Client: The target is an IclR family transcriptional regulator C-terminal domain-containing protein from Haloarculaceae.

Target sequence: MYIYQTRTERAVQTDSHIGTTVDLHATAVGKAYLAHLADDRRAALLDDLDLAELTDSTHTDREELEAELASIREQGFAFNDEERFVGMRAVGAPVLGPDDEVLAAISVSGPTTRMEGERYREEIPEQVTQTARIIGIRATYS

Starting minibinder: MPRDDFYYISVLLSEDEKTFTFRRGETDEELERFLDRQEERIWEAIRKKGSIDELIKLVEEEE

Predicted starting complex, target first:
Amino acid sequence: MYIYQTRTERAVQTDSHIGTTVDLHATAVGKAYLAHLADDRRAALLDDLDLAELTDSTHTDREELEAELASIREQGFAFNDEERFVGMRAVGAPVLGPDDEVLAAISVSGPTTRMEGERYREEIPEQVTQTARIIGIRATYS
Amino acid sequence: MPRDDFYYISVLLSEDEKTFTFRRGETDEELERFLDRQEERIWEAIRKKGSIDELIKLVEEEE
């Protein structure tokens, strides 16, 4: 009886992006990943990316994107301000291993009404960055 | 795209450069609990040099 409630409540919606690089420039998870790749790997990926305009907010100029990636490296996390979907924001952070090798990236996204002010600018970035750091330590030393 | 009040969590693994997205959390507290629960599955997949498909299996075998 309660099994249906449990299965419904635990239903996971998955969105497995087939191994294309099309959305790396327009997602917080993608930008956090790109920003922390080794320089030659990042350049190779950017050479292959079509910087498609998904919204009016999407970065479609490679020089502008690379400047944003440099800022992301400096601060340690990425913002996404409606760059993939209007009305959606995200914060992403890299999962780093030994010698700052990027092992993964994670992000949190949600509607702009839930991600504004200090929630968007400070609280979620801290949570996401802290979680990413813990994952990197555990993946390396467990 | 759907405009619910949910938070979503995305994970990109360097092994195959693919992304998996969870639809989670209607409250800030649910988001925090979800991040705590999923971190183990994520670092386990990374440690095993797993693909996104392997992470999905770990999440679906939840317990």

Consultant: Every structure and effect on binding here is a computational judgment drawn from a predicted interface, not a measurement.

Client: What does Y7M do to the binder?

Consultant: It is predicted to impair binding. Y7, in the binder's first strand, lies against target V108, R114 and M115 and hydrogen-bonds to R119. Methionine keeps R114 and M115 and reaches S109, but loses V108 and the hydrogen bond, and the pose shifts. The site probably favors a broad ring with a polar tip.

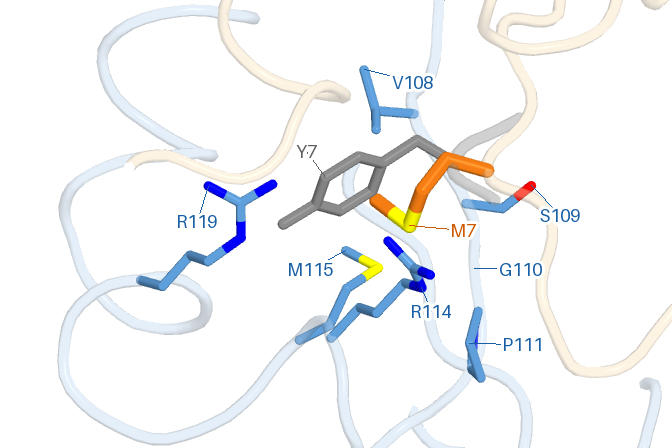
Y7M near target V108, R114, M115 and R119, with the old side chain gray, the new one orange and target residues blue. Here and below, any dashes link polar atoms that lie close in one sampled model; the discussion ignores those that don't recur across predictions.

Client: And R3S/F20D?

Consultant: That design is predicted to bind far worse, with no reliable placement on the target. Binder R3, in a loop, only grazes target V86 and G87, while F20, in the second strand, grazes V12 and T14. Replacing an aromatic ring with a charge may disturb the binder's fold, but the two mutations cannot be separated.

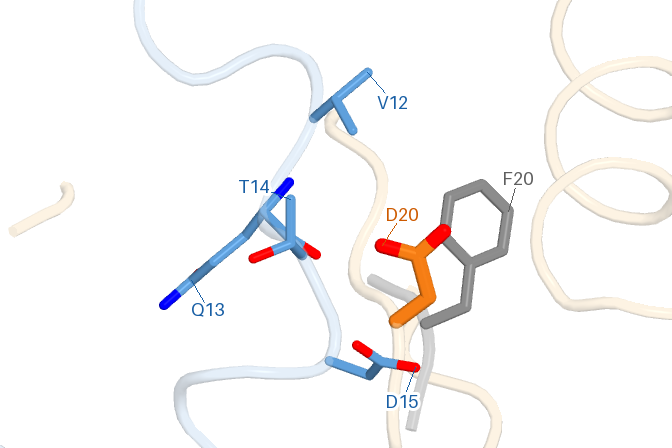
F20D beside target V12, Q13, T14 and D15.

Client: What about E17F, in the second strand?

Consultant: It is predicted to destabilize the complex. Binder E17 rests against target Y33, hydrogen-bonds to it and forms a salt bridge with R41. Phenylalanine touches Y33 and L45 but can make neither polar interaction, and the added nonpolar contact apparently does not compensate.

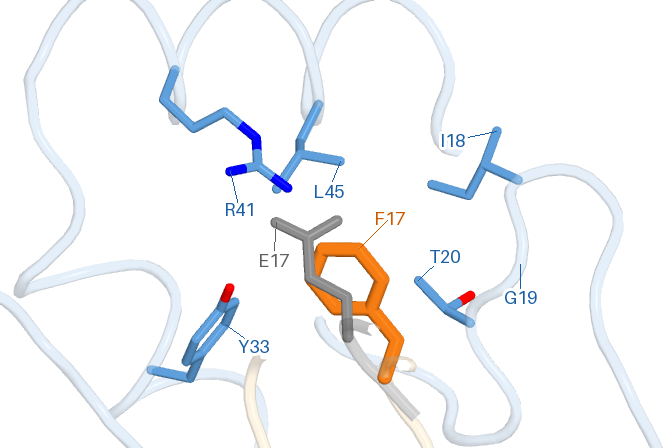
E17F with target Y33, R41 and L45.

Client: Does E17L behave differently?

Consultant: It too is predicted to bind worse. Leucine retains contact with target Y33 but gives up the hydrogen bond and the R41 salt bridge. Two different hydrophobic replacements suggest that the carboxylate is what matters.

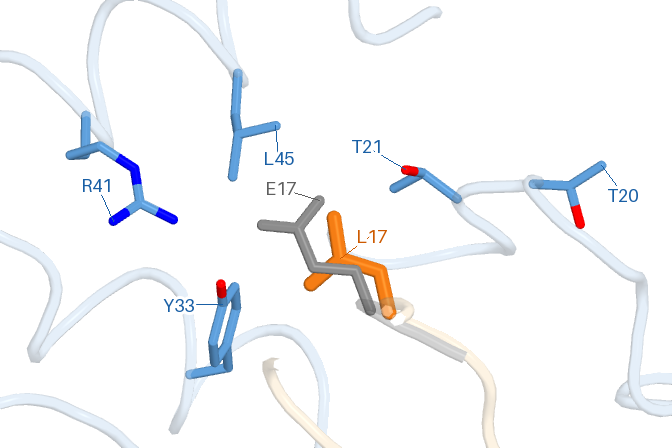
E17L with target Y33, R41 and L45.

Client: How does D5E fare?

Consultant: Predicted binding is essentially unchanged, so the starting sequence remains the working design. This binder loop residue hydrogen-bonds to target R114 through its backbone, which either acid can do.

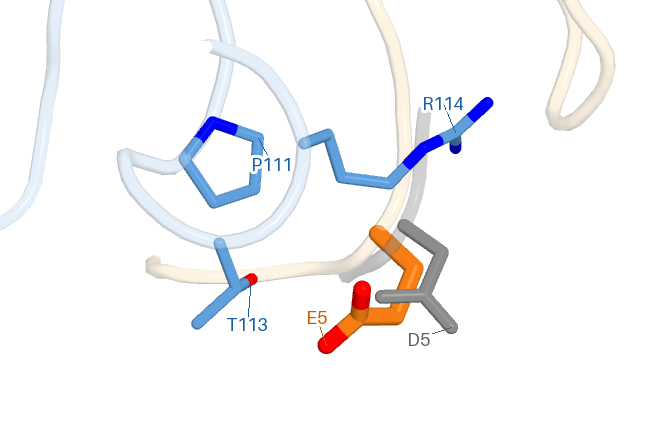
D5E near target P111, T113 and R114.

Client: What happens with Y7D/T27Q?

Consultant: The pair is predicted to impair binding. Aspartate loses all of binder Y7's interactions and merely brushes target S109 and G110. In a binder loop, T27 skims target R114, whereas glutamine makes no lasting contact. The pose moves, and binder D5 and E26 lose their backbone bonds to R114. Losing the ring is a plausible cause, given Y7M, though this design does not isolate it.

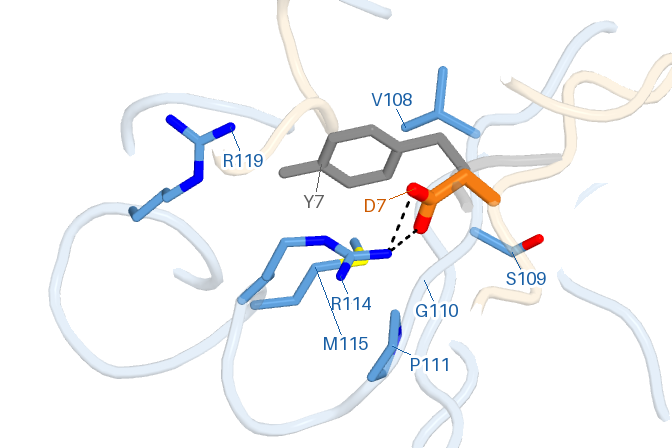
Y7D among target V108, S109, G110, R114, M115 and R119.

Client: And E39A, in the binder's first helix?

Consultant: It is predicted to improve binding, and becomes the working design. E39 lies against target I134 and I135, while alanine touches only I135. The likely benefit is removing a charge from a hydrophobic patch, where it is costly to shield from water. Binder Y7 and R47 also gain hydrogen bonds to the backbone of target R114 and R138, respectively.

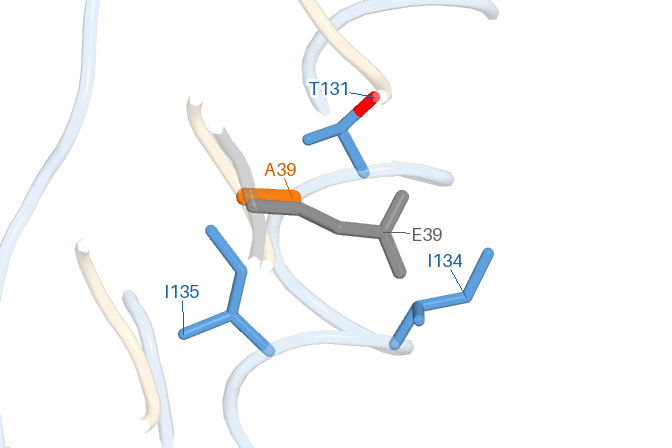
E39A facing target T131, I134 and I135.

Client: What does Y8K do on that background?

Consultant: The prediction is for worse binding. Both residues pair their backbone with target S109, so the local contacts do not explain it. However, the pose shifts, and binder S14 loses its contact with target Y33 and its hydrogen bonds to L103. Tyrosine may support the strand's shape better than lysine.

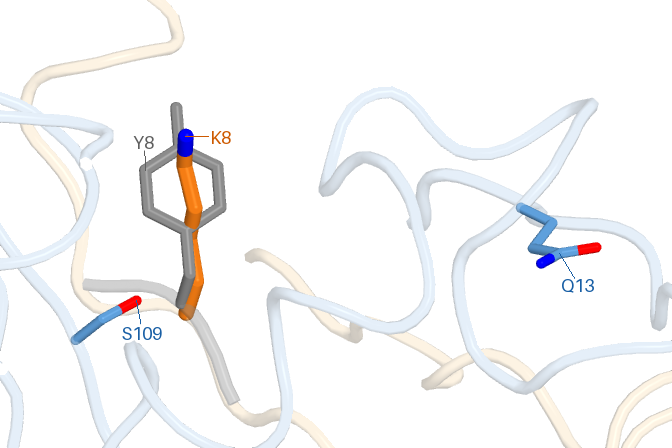
Y8K beside target Q13 and S109.

Client: What about L12Y, further along that strand?

Consultant: It is predicted to destabilize the complex severely. Binder L12 sits against target Y33 and pairs its backbone with A105. Tyrosine keeps both and adds L24 and V29, but the binder moves and its E17 loses hold of target Y33. The larger ring seems to make room for itself at its neighbors' expense.

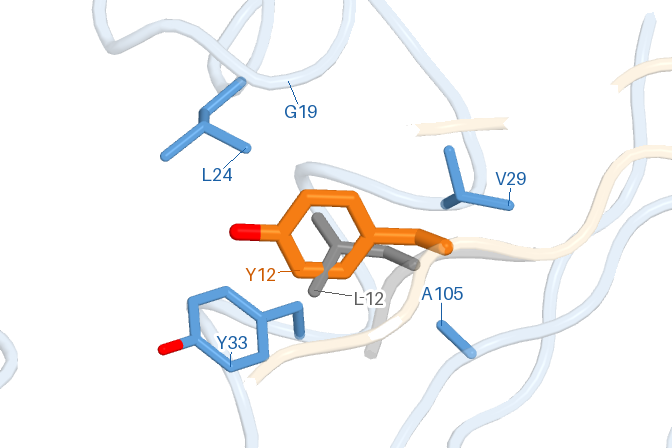
L12Y among target L24, V29, Y33 and A105.

Client: How about reversing a charge with E26R?

Consultant: There is no appreciable change in predicted binding, and it is not kept. This binder loop position bonds to target R114 through its backbone, and arginine preserves that bond in this design.

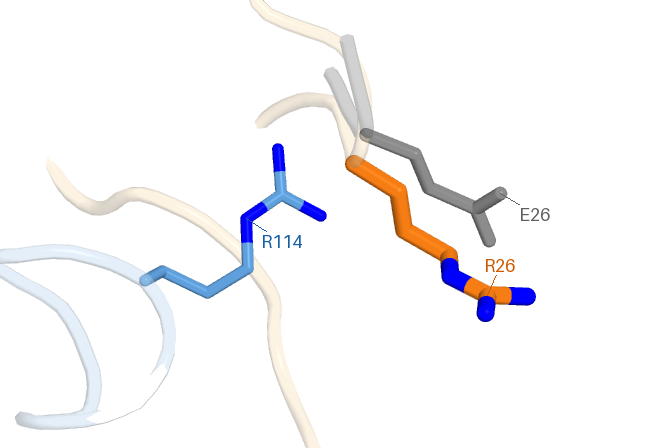
E26R next to target R114.

Client: And D5E/T19S?

Consultant: It is predicted to bind about as well as the working design, which stays. Binder E5 keeps the backbone bond to target R114 and now also leans on it. T19, in the second strand, lightly touches target I18, G19 and V29, and serine loses these marginal contacts at no evident cost.

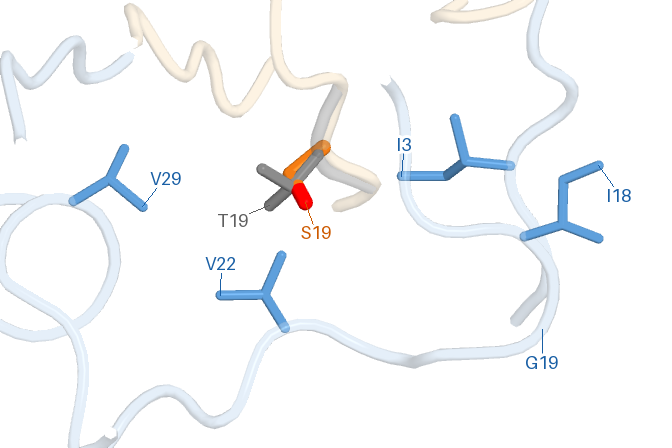
T19S near target I18, G19 and V29.

Client: What if the pair is T19S/Q38L?

Consultant: Together they are predicted to stabilize the complex, and both join E39A in the working design. Binder S19 just brushes target D15. In the first helix, Q38 has no persistent target contact, while leucine just reaches target I135, and neighboring binder A39 trades I135 for I134. Leucine plausibly suits that hydrophobic patch, but these contacts are slight and neither mutation appears alone, so the credit stays with the pair.

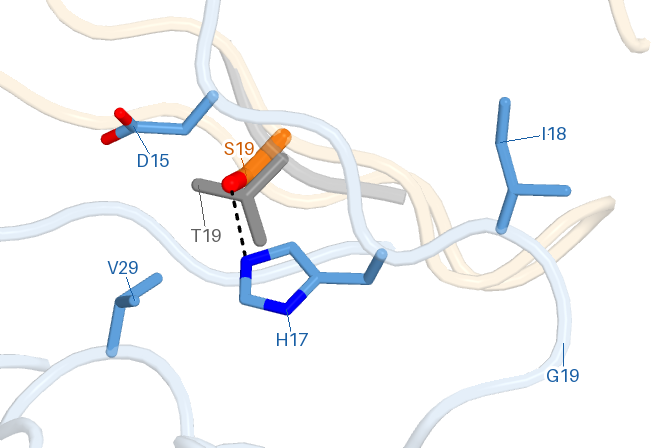
T19S near target D15, H17, I18, G19 and V29.

Client: What does F22E do?

Consultant: It is predicted to impair binding greatly, leaving no dependable pose. Binder F22, in the second strand, has no consistent contact with the target, so lost contacts do not account for this. The ring may support the binder's own fold, or a charge may be poorly tolerated there.

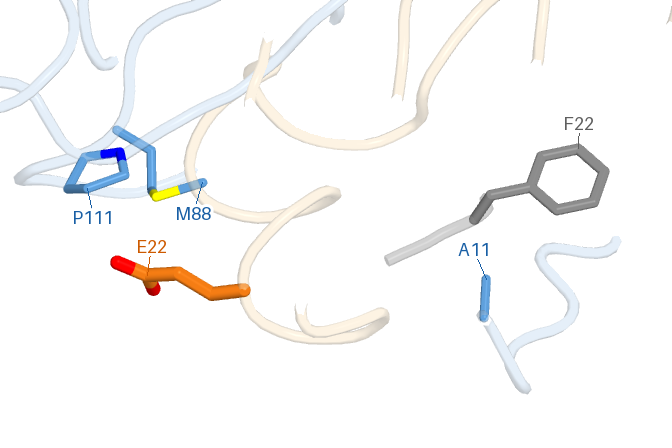
F22E laid onto the earlier design's pose, near target A11, M88 and P111.

Client: And S14A, in the loop between the strands?

Consultant: That design is predicted to bind better and becomes the working design. Binder S14 nestles against target Y33 and L103 and hydrogen-bonds to the backbone of V102 and L103. Alanine gives up the side-chain bonds but keeps the packing and the backbone pairing with L103. A methyl group probably suits these nonpolar neighbors better than a hydroxyl. Binder G25 also gains a backbone bond to target R114.

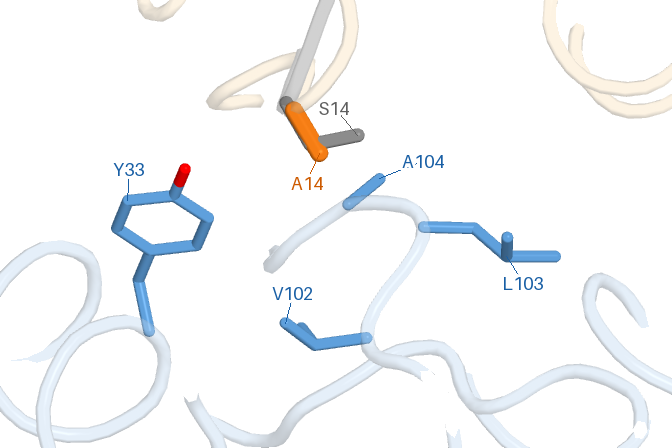
S14A with target Y33, V102, L103 and A104.

Client: What about F34A, in the first helix?

Consultant: It is predicted to destabilize the complex. Neither residue holds a contact with the target, yet binder G25 loses its bond to target R114, and binder E32 its bond to target Q127. The effect is presumably indirect, with the ring helping to hold the helix against the binder's strands.

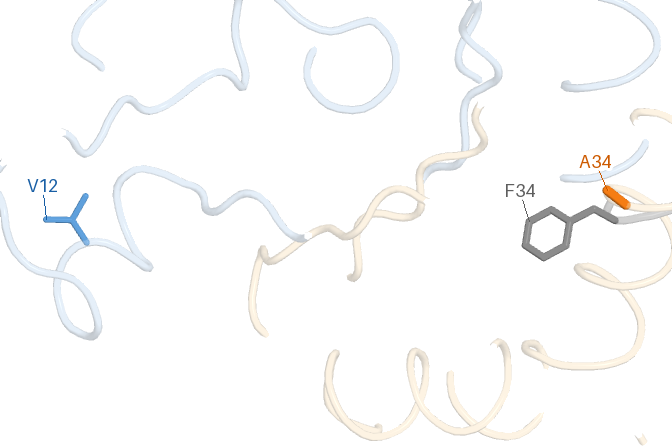
F34A with target V12.

Client: How does E26R fare in the current working design?

Consultant: Here it is predicted to bind worse. The pose shifts, and both R26 and G25 of the binder lack the backbone bonds to target R114. Repulsion between arginines could contribute, but the same mutation is neutral on the earlier background, so any penalty seems to depend on how this loop sits.

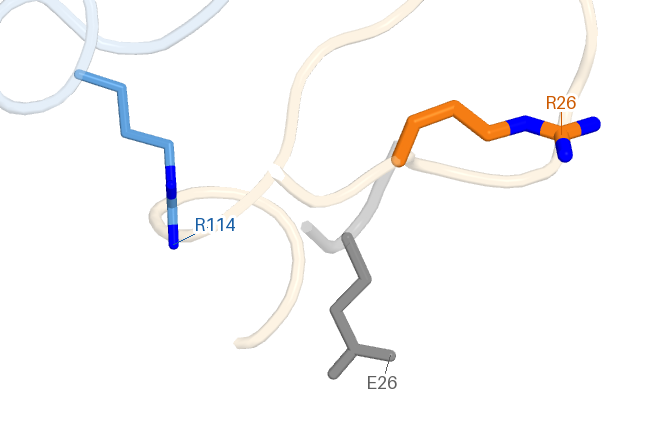
E26R alongside target R114.

Client: And W43E?

Consultant: Predicted binding stays about level, and the mutation is not carried forward. Binder W43, in the first helix, covers target R138, A139 and S142. Glutamate touches I135 and R138 instead and forms a salt bridge with R138, which may offset the lost aromatic packing.

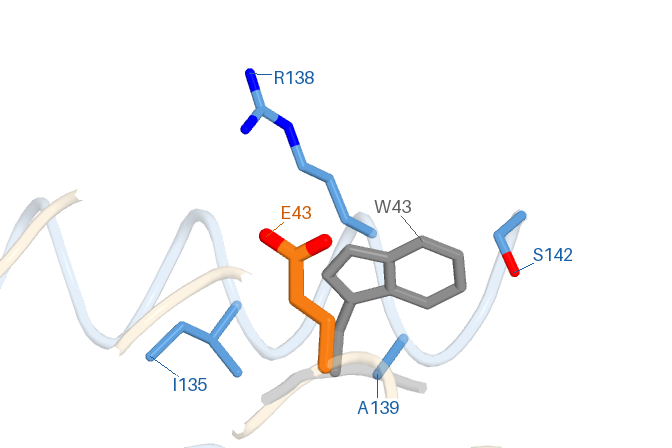
W43E facing target I135, R138, A139 and S142.

Client: What does R3E do?

Consultant: It makes no real difference to predicted binding, so R3 stays. Neither residue at this binder loop position stays in contact with the target, which fits the indifference to charge.

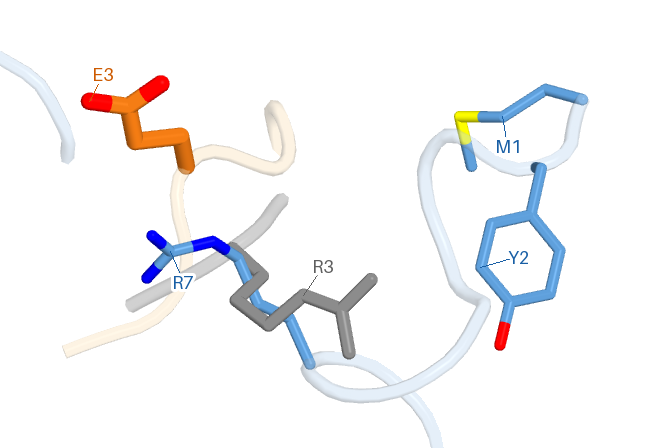
R3E near target M1, Y2 and R7.

Client: And L12V/E17S?

Consultant: The pair is predicted to bind much worse. Binder V12 keeps the backbone pairing with target A105 but touches V29 instead of Y33. Binder S17 loses both Y33 and the R41 salt bridge. The pose shifts, and binder A14 also leaves Y33. Losing three contacts around that tyrosine probably explains the drop, though each mutation's share is unknown.

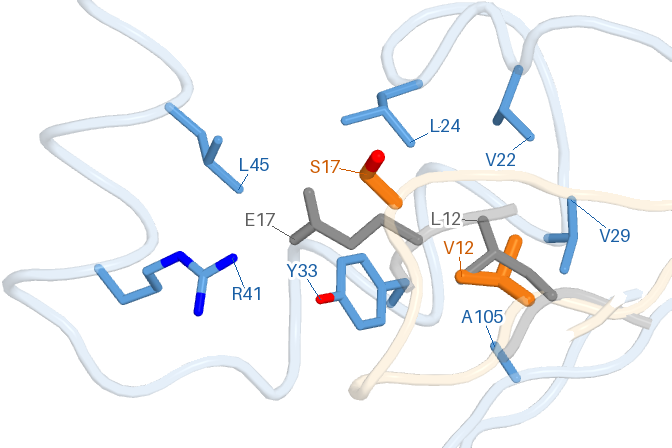
L12V/E17S with target V29, Y33, R41, L45 and A105.

Client: Which design is best overall?

Consultant: The one carrying S14A/T19S/Q38L/E39A. It is predicted to bind far better than the start, with a confidently modelled interface.

Final sequence: MPRDDFYYISVLLAEDEKSFTFRRGETDEELERFLDRLAERIWEAIRKKGSIDELIKLVEEEE

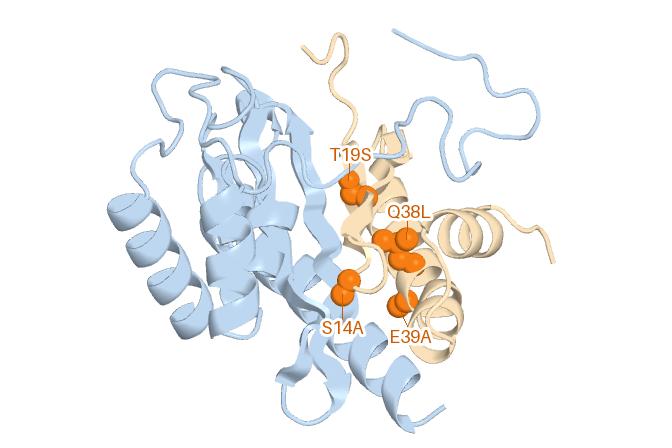
The final complex, with the target pale blue, the binder pale orange and side chains that differ from the start as orange spheres.

Client: So what does this target want from a binder?

Consultant: The predictions favor a strand paired along the target's own, with binder positions 8, 10, 12 and 14 bonding to the backbone of target S109, S107, A105 and L103. At one end, they favor tyrosine at binder 7, against target V108, R114 and M115, with nearby binder D28 forming salt bridges to target R114 and R119. At the other, target Y33 is best served by leucine at binder 12, alanine at 14 and glutamate at 17, which also reaches target R41.

Along the binder's helix, they favor uncharged residues facing target I134 and I135, such as alanine at 39, with leucine at 38 supported only alongside T19S. Binder 43 accepts either tryptophan or glutamate against target R138, and positions 3 and 5 tolerate the swaps tried alone.

The predictions argue against extra bulk at binder 12, losing the acid at 17, lysine at 8 and, in the final background, arginine at 26. They also favor keeping binder F22, F34 and probably F20, although those rings make little or no contact with the target.